# Redesigning a nanobody against a nucleotidyltransferase

Target nucleotidyltransferase: MKEDSVYLNHILDSIKNVFSDTKNFTLEKFLGNRQVKDAVTRNVEIIGEAVKRLSKETQQDYSDVPWQKIARTRDMLIHHYFDVDDQQLWKIVEDDLPKLKVSIEKILNKNI

Starting nanobody, numbered sequentially: QVQLQESGGGLVQAGGSLRLSCAAAGRTSSIYAIGWFRQAPGKEREFVGTMNLDYDSTYYADSVKGRFIISRDNAKNTVYLQMNSLKPEDTAVYYCAALAFDEEDMTVSIYWGQGTQVTVSS

This is the structural model for those sequences.
């Protein structure tokens, strides 16, 4: 869908922003840099919001992407139900976002 | 719907240990995080620690780090709080909480237990 393409591009752009903001960072540098932590948090929130806006058809067609996990991570950051684990946020940057980027690029190449 | 029940509270001397349990019932497959909180008399409820099931990780407040350990037994739908080296300032009602995710509307709900009293005497 054309609207899904908009949200998929928002996800991709937000991932690219995170990679730019954390370029050459270590965990220690990340933990000590409030400005970068805030920027990463905001981009993860945008990613989760965009995932919530994707059609159920797209989510089902690409069900190997953990859309549900991505969406509920955003809710943890926004609603502050539990204290935020900055080390876990860094693991998202290192491990989850690169995989998500590849998946989003594949979807955009197939359906645009 | 998720129901939580804490148990294992009681009176213990400073330096002692207790293990609290949080038994979950209902739609337990929707739970993706479990947290422990406590409220001392005349104080606001404060965060103790959490287990995030998506990332298989634990995270603790600074005041309990190194002394408290969260673990789980999936077969029993139960999460534990092992409290070691207890201090009088750990005296509080302890609550477990669960974050549950509705996959259809992508919303999060929080569920609370009734609490269990922990009293640490000096």

All structures and effects on binding described here were predicted computationally rather than measured.

## Round 1: Y32F/Y59R/A97G/I110Q

The predicted effect of Y32F/Y59R/A97G/I110Q on binding was favorable, and this became the current lead. Binder Tyr59 had rested against the target's Asp83–Asp85 loop. Arginine formed salt bridges with both aspartates and hydrogen bonds to the loop backbone, while binder Phe32 and Gln110 kept their predecessors' partners and Gly97 largely withdrew from target Phe82. Charge pairing may have helped, but the substitutions were not tested separately.

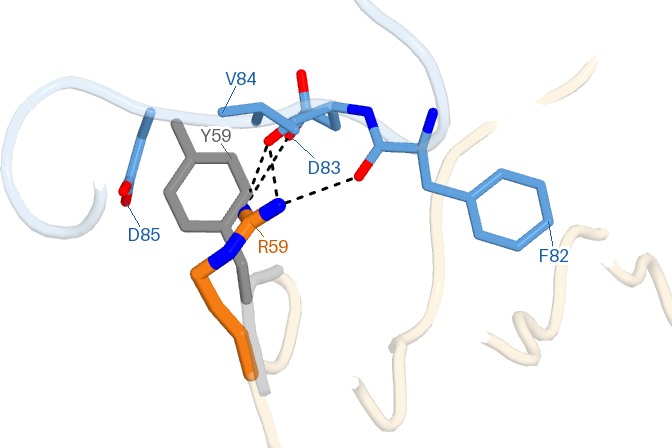
Y59R beside target Phe82 to Asp85, with the old side chain gray, the new one orange and target residues blue. Each close-up shows one of several predicted models, with close polar atoms joined by dashes; the text goes by what most predictions agree on, which may be fewer bonds.

## Round 2: G35S/D54Y/Y55W/R59V

Under G35S/D54Y/Y55W/R59V, predicted binding was far worse, and the lead stood. The nanobody could not be placed reliably. In the lead, its Asp54 paired with target Arg72 and its Tyr55 hydrogen-bonded to target Asp96, so removing that charge and hydroxyl was plausibly costly.

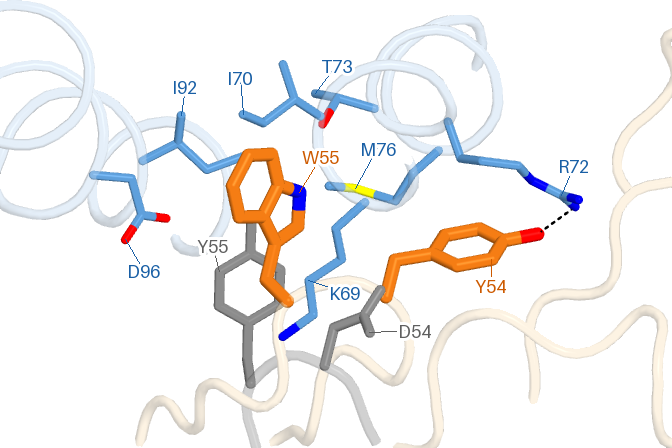
Y55W and D54Y with target Lys69, Arg72, Ile92 and Asp96.

## Round 3: N52W/F101M/T107S

Relative to the current lead, N52W/F101M/T107S made the modelled interaction stronger, and all three were kept. Binder Asn52 had only grazed the surface, whereas tryptophan spanned target Thr73, Met76, Val84, Gln88 and Ile92. Binder Met101 retained target Gln68 and Arg72 and added Ala71; binder Ser107 made no persistent contact. Covering a partly hydrophobic patch with the broad indole seems the likeliest contribution.

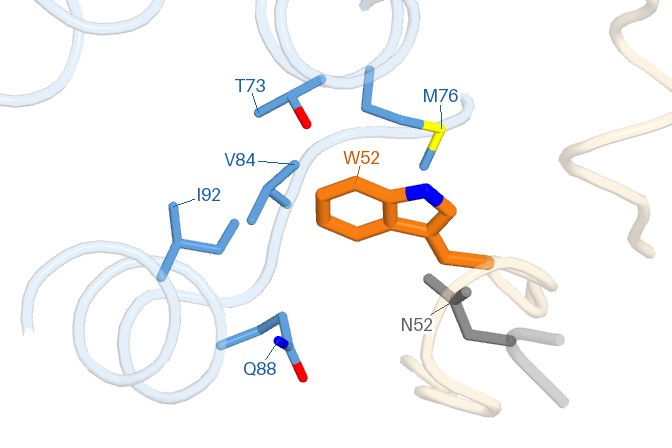
N52W with target Thr73, Met76, Val84, Gln88 and Ile92.

## Round 4: F32Y/W52N/M101F

Carrying F32Y/W52N/M101F, the predicted complex appeared much less stable than the current lead, and these reversions were dropped. Of the tryptophan's target partners, binder Asn52 retained only Met76, and binder Phe101 gave up target Ala71. This fitted the idea that covering the patch mattered, although position 32 changed too.

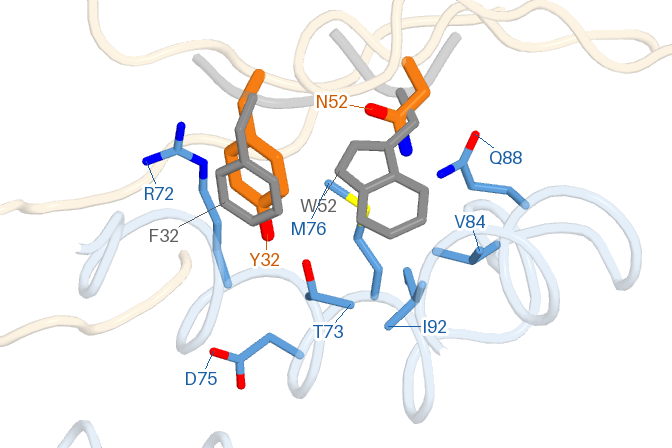
W52N and F32Y with target Arg72, Asp75, Met76, Val84 and Ile92.

## Round 5: A33R/E103L

With the current lead as the baseline, A33R/E103L sharply lowered predicted affinity and was discarded. No dependable binding mode emerged. Binder Ala33 had sat against target Met76 and Phe82, probably a poor place for a long, charged side chain. Binder Glu103 had made a backbone hydrogen bond with target Gln68, which leucine need not have prevented.

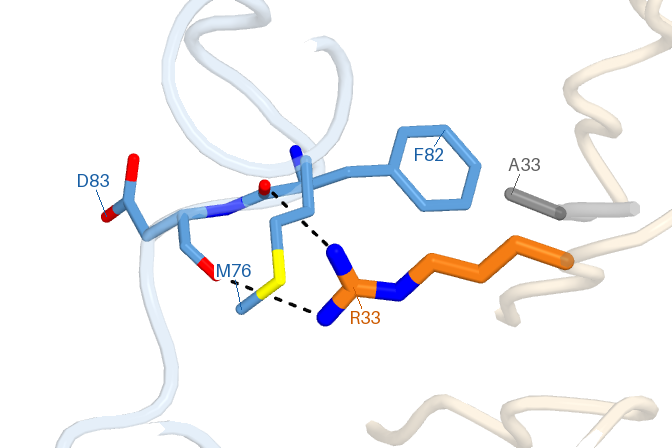
A33R with target Met76, Phe82 and Asp83.

## Round 6: L99V/V108R

The computed effect of L99V/V108R on binding was unfavorable, leaving the lead unchanged. Shortening binder Leu99 preserved contact with target Phe82 but lost His79. Binder Arg108 stayed against target Asp75 and gained a hydrogen bond to His79. The new polar contact may not have repaid the lost packing and the cost of desolvating arginine.

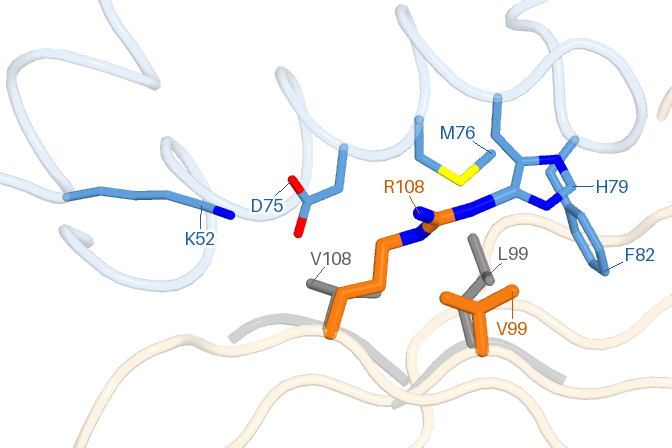
V108R and L99V with target Asp75, His79 and Phe82.

## Round 7: G35T/R59V

Under G35T/R59V, predicted binding was better, and the pair joined the lead. Where binder Gly35 had scarcely reached target Phe82, threonine packed against Tyr81 and Phe82 and hydrogen-bonded to the Tyr81 backbone. Its methyl and hydroxyl seem well suited to an aromatic loop with accessible main chain.

By now binder Arg59 no longer showed its salt bridges, so perhaps little was sacrificed for valine, which lay against target Asp83, Val84 and Asp85. R59V had also appeared in round 2, a reminder that a group's result need not apply to each member.

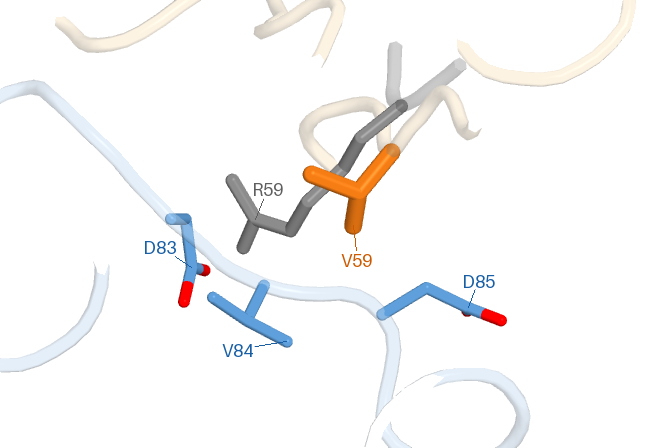
R59V with target Asp83, Val84 and Asp85.

## Round 8: D54Y/A98Y

Relative to the current lead, D54Y/A98Y made the predicted interaction much weaker and was rejected. The complex had no trustworthy arrangement. As in round 2, the binder lost the carboxylate that paired with target Arg72, though the added bulk at binder position 98 could also have been responsible.

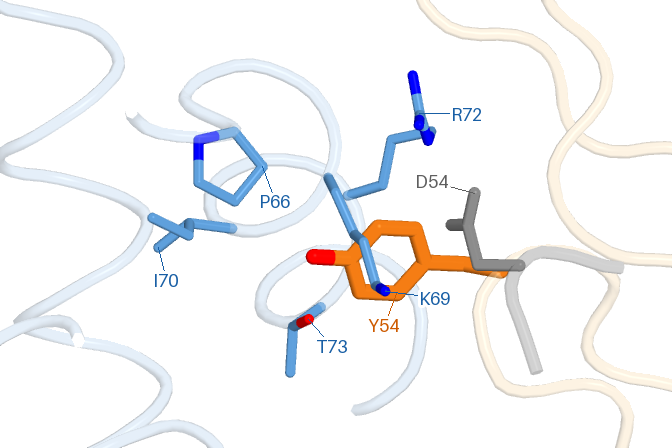
D54Y, overlaid on the earlier design's pose, with target Lys69, Arg72 and Thr73.

## Round 9: F32Y/W52N

Carrying F32Y/W52N, the modelled complex appeared far less stable, so the current lead remained. Binder position 52 again contacted only target Met76, and binder Tyr32 lost target Asp75. Since the binder kept Met101 this time, these two reversions together were enough for a large loss.

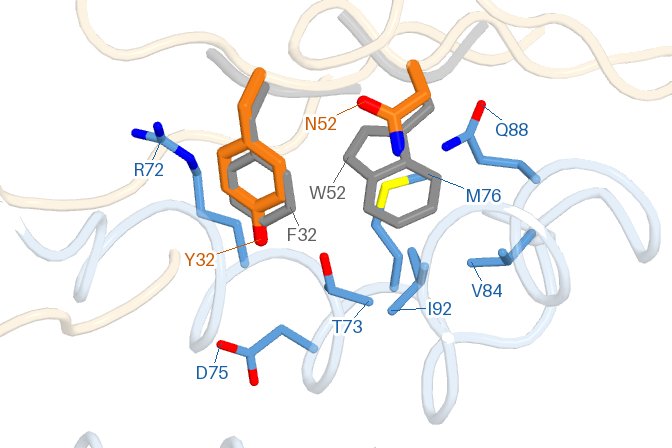
W52N and F32Y with target Thr73, Asp75, Met76, Gln88 and Ile92.

## Round 10: S57H/L99T

Against the current lead, S57H/L99T lowered expected affinity and was not kept. Binder His57 gained a hydrogen bond to target Asp85, but binder Thr99 let go of target His79 and Phe82, and binder Thr35 lost its hold on target Tyr81 and Phe82. As in round 6, a smaller residue at 99 may have undermined packing against this loop.

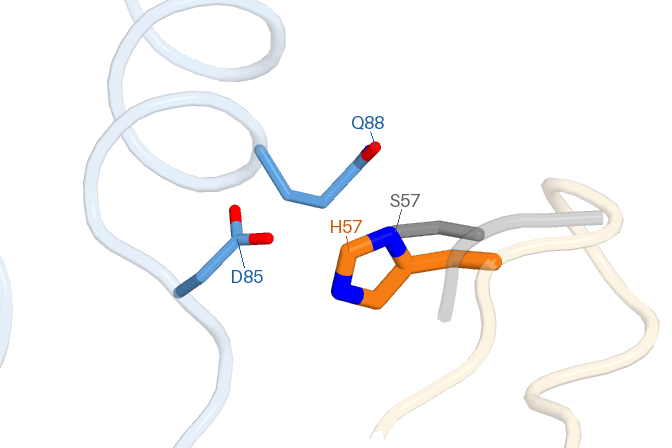
S57H with target Asp85 and Gln88.

## Round 11: F32Y/A33I/T50S/T58Y

The predicted effect of F32Y/A33I/T50S/T58Y on binding was strongly unfavorable, and the lead held. Binder Tyr32 traded packing on target Met76 for a hydrogen bond to Asp75. Binder Ile33 kept alanine's partners and Tyr58 stayed peripheral. Binder positions 35 and 50 lost their hydrogen bonds to the target backbone at Tyr81 and Asp83, suggesting a less well seated loop.

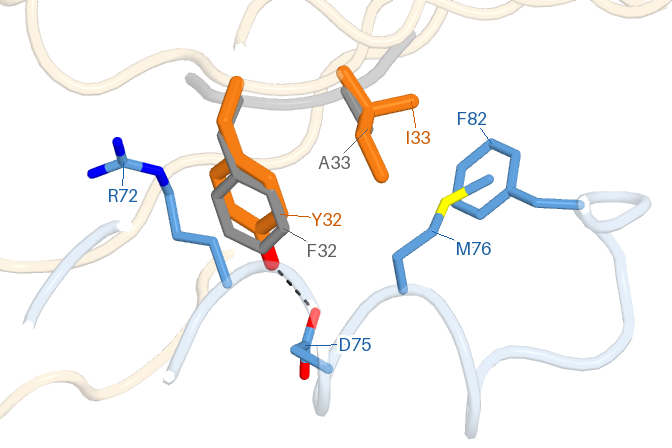
F32Y and A33I with target Arg72, Asp75, Met76 and Phe82.

## Round 12: F32W/D54P/S57D/G97A

Under F32W/D54P/S57D/G97A, computed binding was far worse, and the set was dropped. The pose was too uncertain to interpret. Proline at binder position 54 removed the charge facing target Arg72 and may have distorted CDR2, while binder Trp32 may have crowded the target helix.

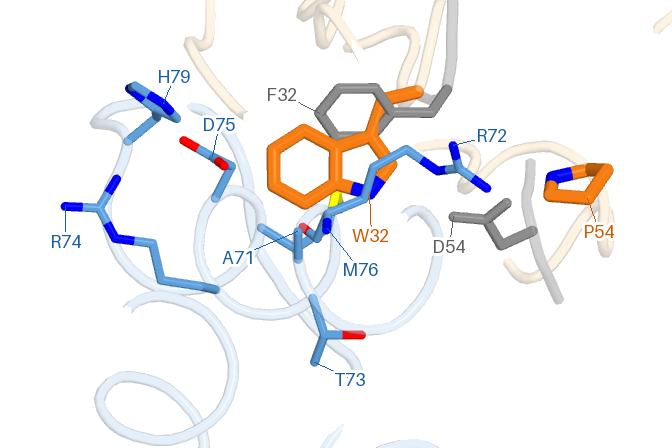
F32W and D54P, overlaid on the earlier design's pose, with target Arg72, Asp75 and Met76.

## Round 13: T50S/Y55F/V59I/L99F

Relative to the current lead, T50S/Y55F/V59I/L99F made the modelled interaction much weaker and was set aside. Binder Phe55 packed as tyrosine had but lacked the hydroxyl for target Asp96. Binder Ser50 again lost the bond to the target's Asp83 backbone, binder Ile59 lost target Val84, and binder Phe99 exchanged target His79 for Tyr81. Several modest losses may have added up.

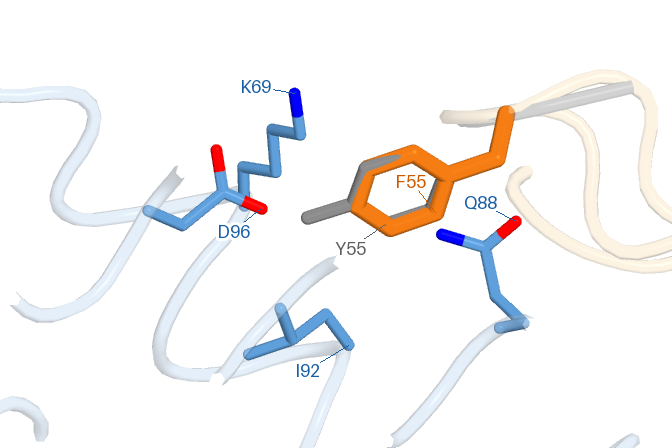
Y55F with target Lys69, Gln88, Ile92 and Asp96.

## Round 14: F32L/D54E/M101F

Carrying F32L/D54E/M101F, the predicted complex appeared far less stable than the current lead, which was retained. Without a reliable pose, contacts could not explain the drop. Binder Glu54 kept its negative charge, so that charge alone did not secure the interface.

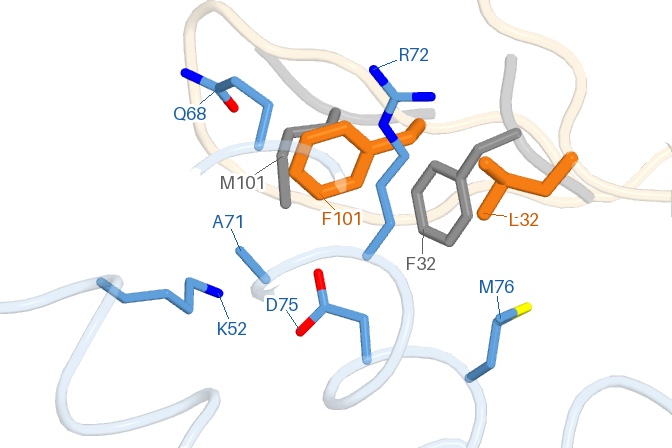
M101F and F32L with target Gln68, Ala71, Arg72 and Met76.

## Round 15: F32Y/E103Y/V108H

With the current lead as the baseline, F32Y/E103Y/V108H greatly lowered predicted affinity and was discarded. Binder Tyr32 lost target Met76, binder His108 moved from target Asp75 to His79, and binder Tyr103 added packing on target Gln68. Binder Thr50 and Tyr55 also lost their hydrogen bonds, hinting at a disturbance that reached CDR2.

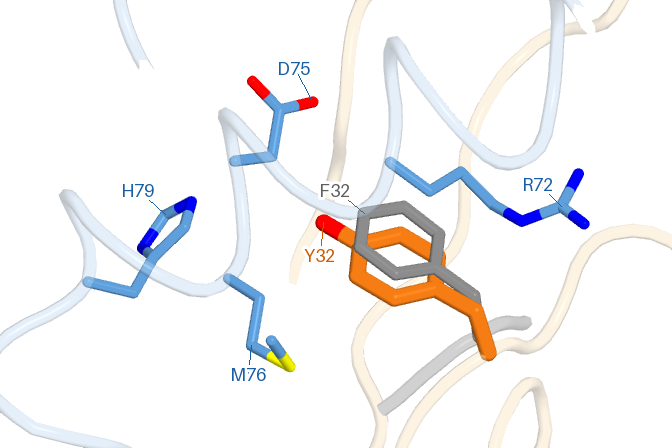
F32Y with target Arg72, Asp75, Met76 and His79.

## Round 16: A33Y/T35L/Y55K

The computed effect of A33Y/T35L/Y55K on binding was strongly unfavorable, and the lead was unchanged. Binder Lys55 formed a salt bridge with target Asp96 but gave up packing on Lys69 and Ile92. Binder Leu35 lost the bond to the target's Tyr81 backbone and contact with Phe82, while binder Tyr33 kept alanine's partners. The new charge pair apparently could not offset the losses.

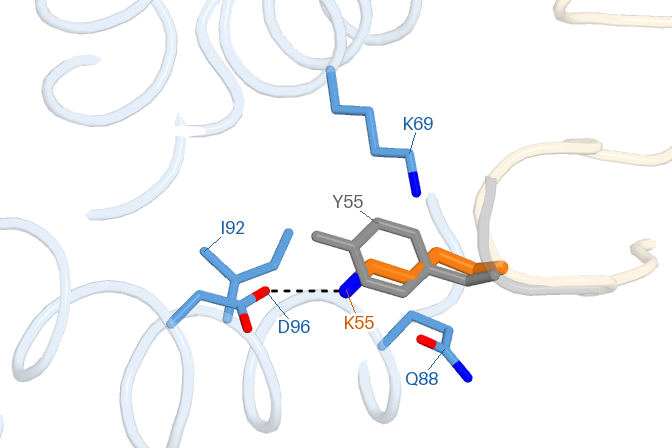
Y55K with target Lys69, Gln88, Ile92 and Asp96.

## Y32F/G35T/N52W/Y59V/A97G/F101M/T107S/I110Q

The best design came from round 7, building on rounds 1 and 3, and was predicted to bind far better than the start, with a confidently modelled interface.

Final sequence: QVQLQESGGGLVQAGGSLRLSCAAAGRTSSIFAITWFRQAPGKEREFVGTMWLDYDSTVYADSVKGRFIISRDNAKNTVYLQMNSLKPEDTAVYYCGALAMDEEDMSVSQYWGQGTQVTVSS

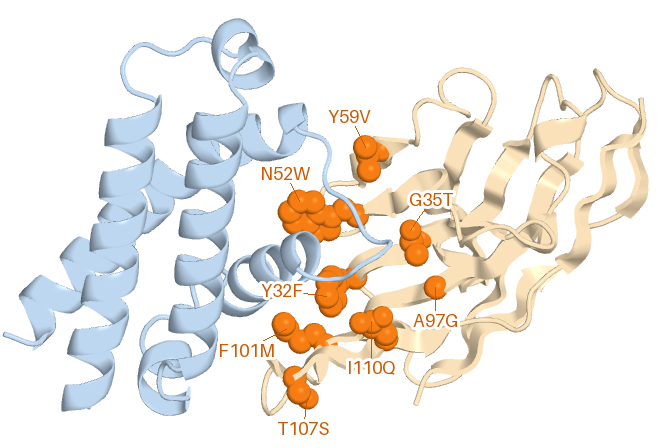
The final complex, with the target pale blue, the binder pale orange and side chains that differ from the start as orange spheres.

Since substitutions always came in groups, preferences at single positions remain inferences. Against the target helices, the predictions favor a binder with a broad aromatic Trp52 over target Met76 and Ile92, supported by the binder's nonpolar Phe32 and Met101. They also favor binder Asp54 opposite target Arg72, and binder Tyr55, which supplies both a ring for packing and a hydroxyl for target Asp96.

Along the target's His79–Asp85 loop, they favor binder Thr35 and Thr50 for hydrogen bonds to the backbone, a small Ala33, and aliphatic Val59 and Leu99. They disfavor combinations that enlarge binder position 33, shrink 52 or 99, replace Phe32 or Asp54, or sacrifice established packing for a new polar contact.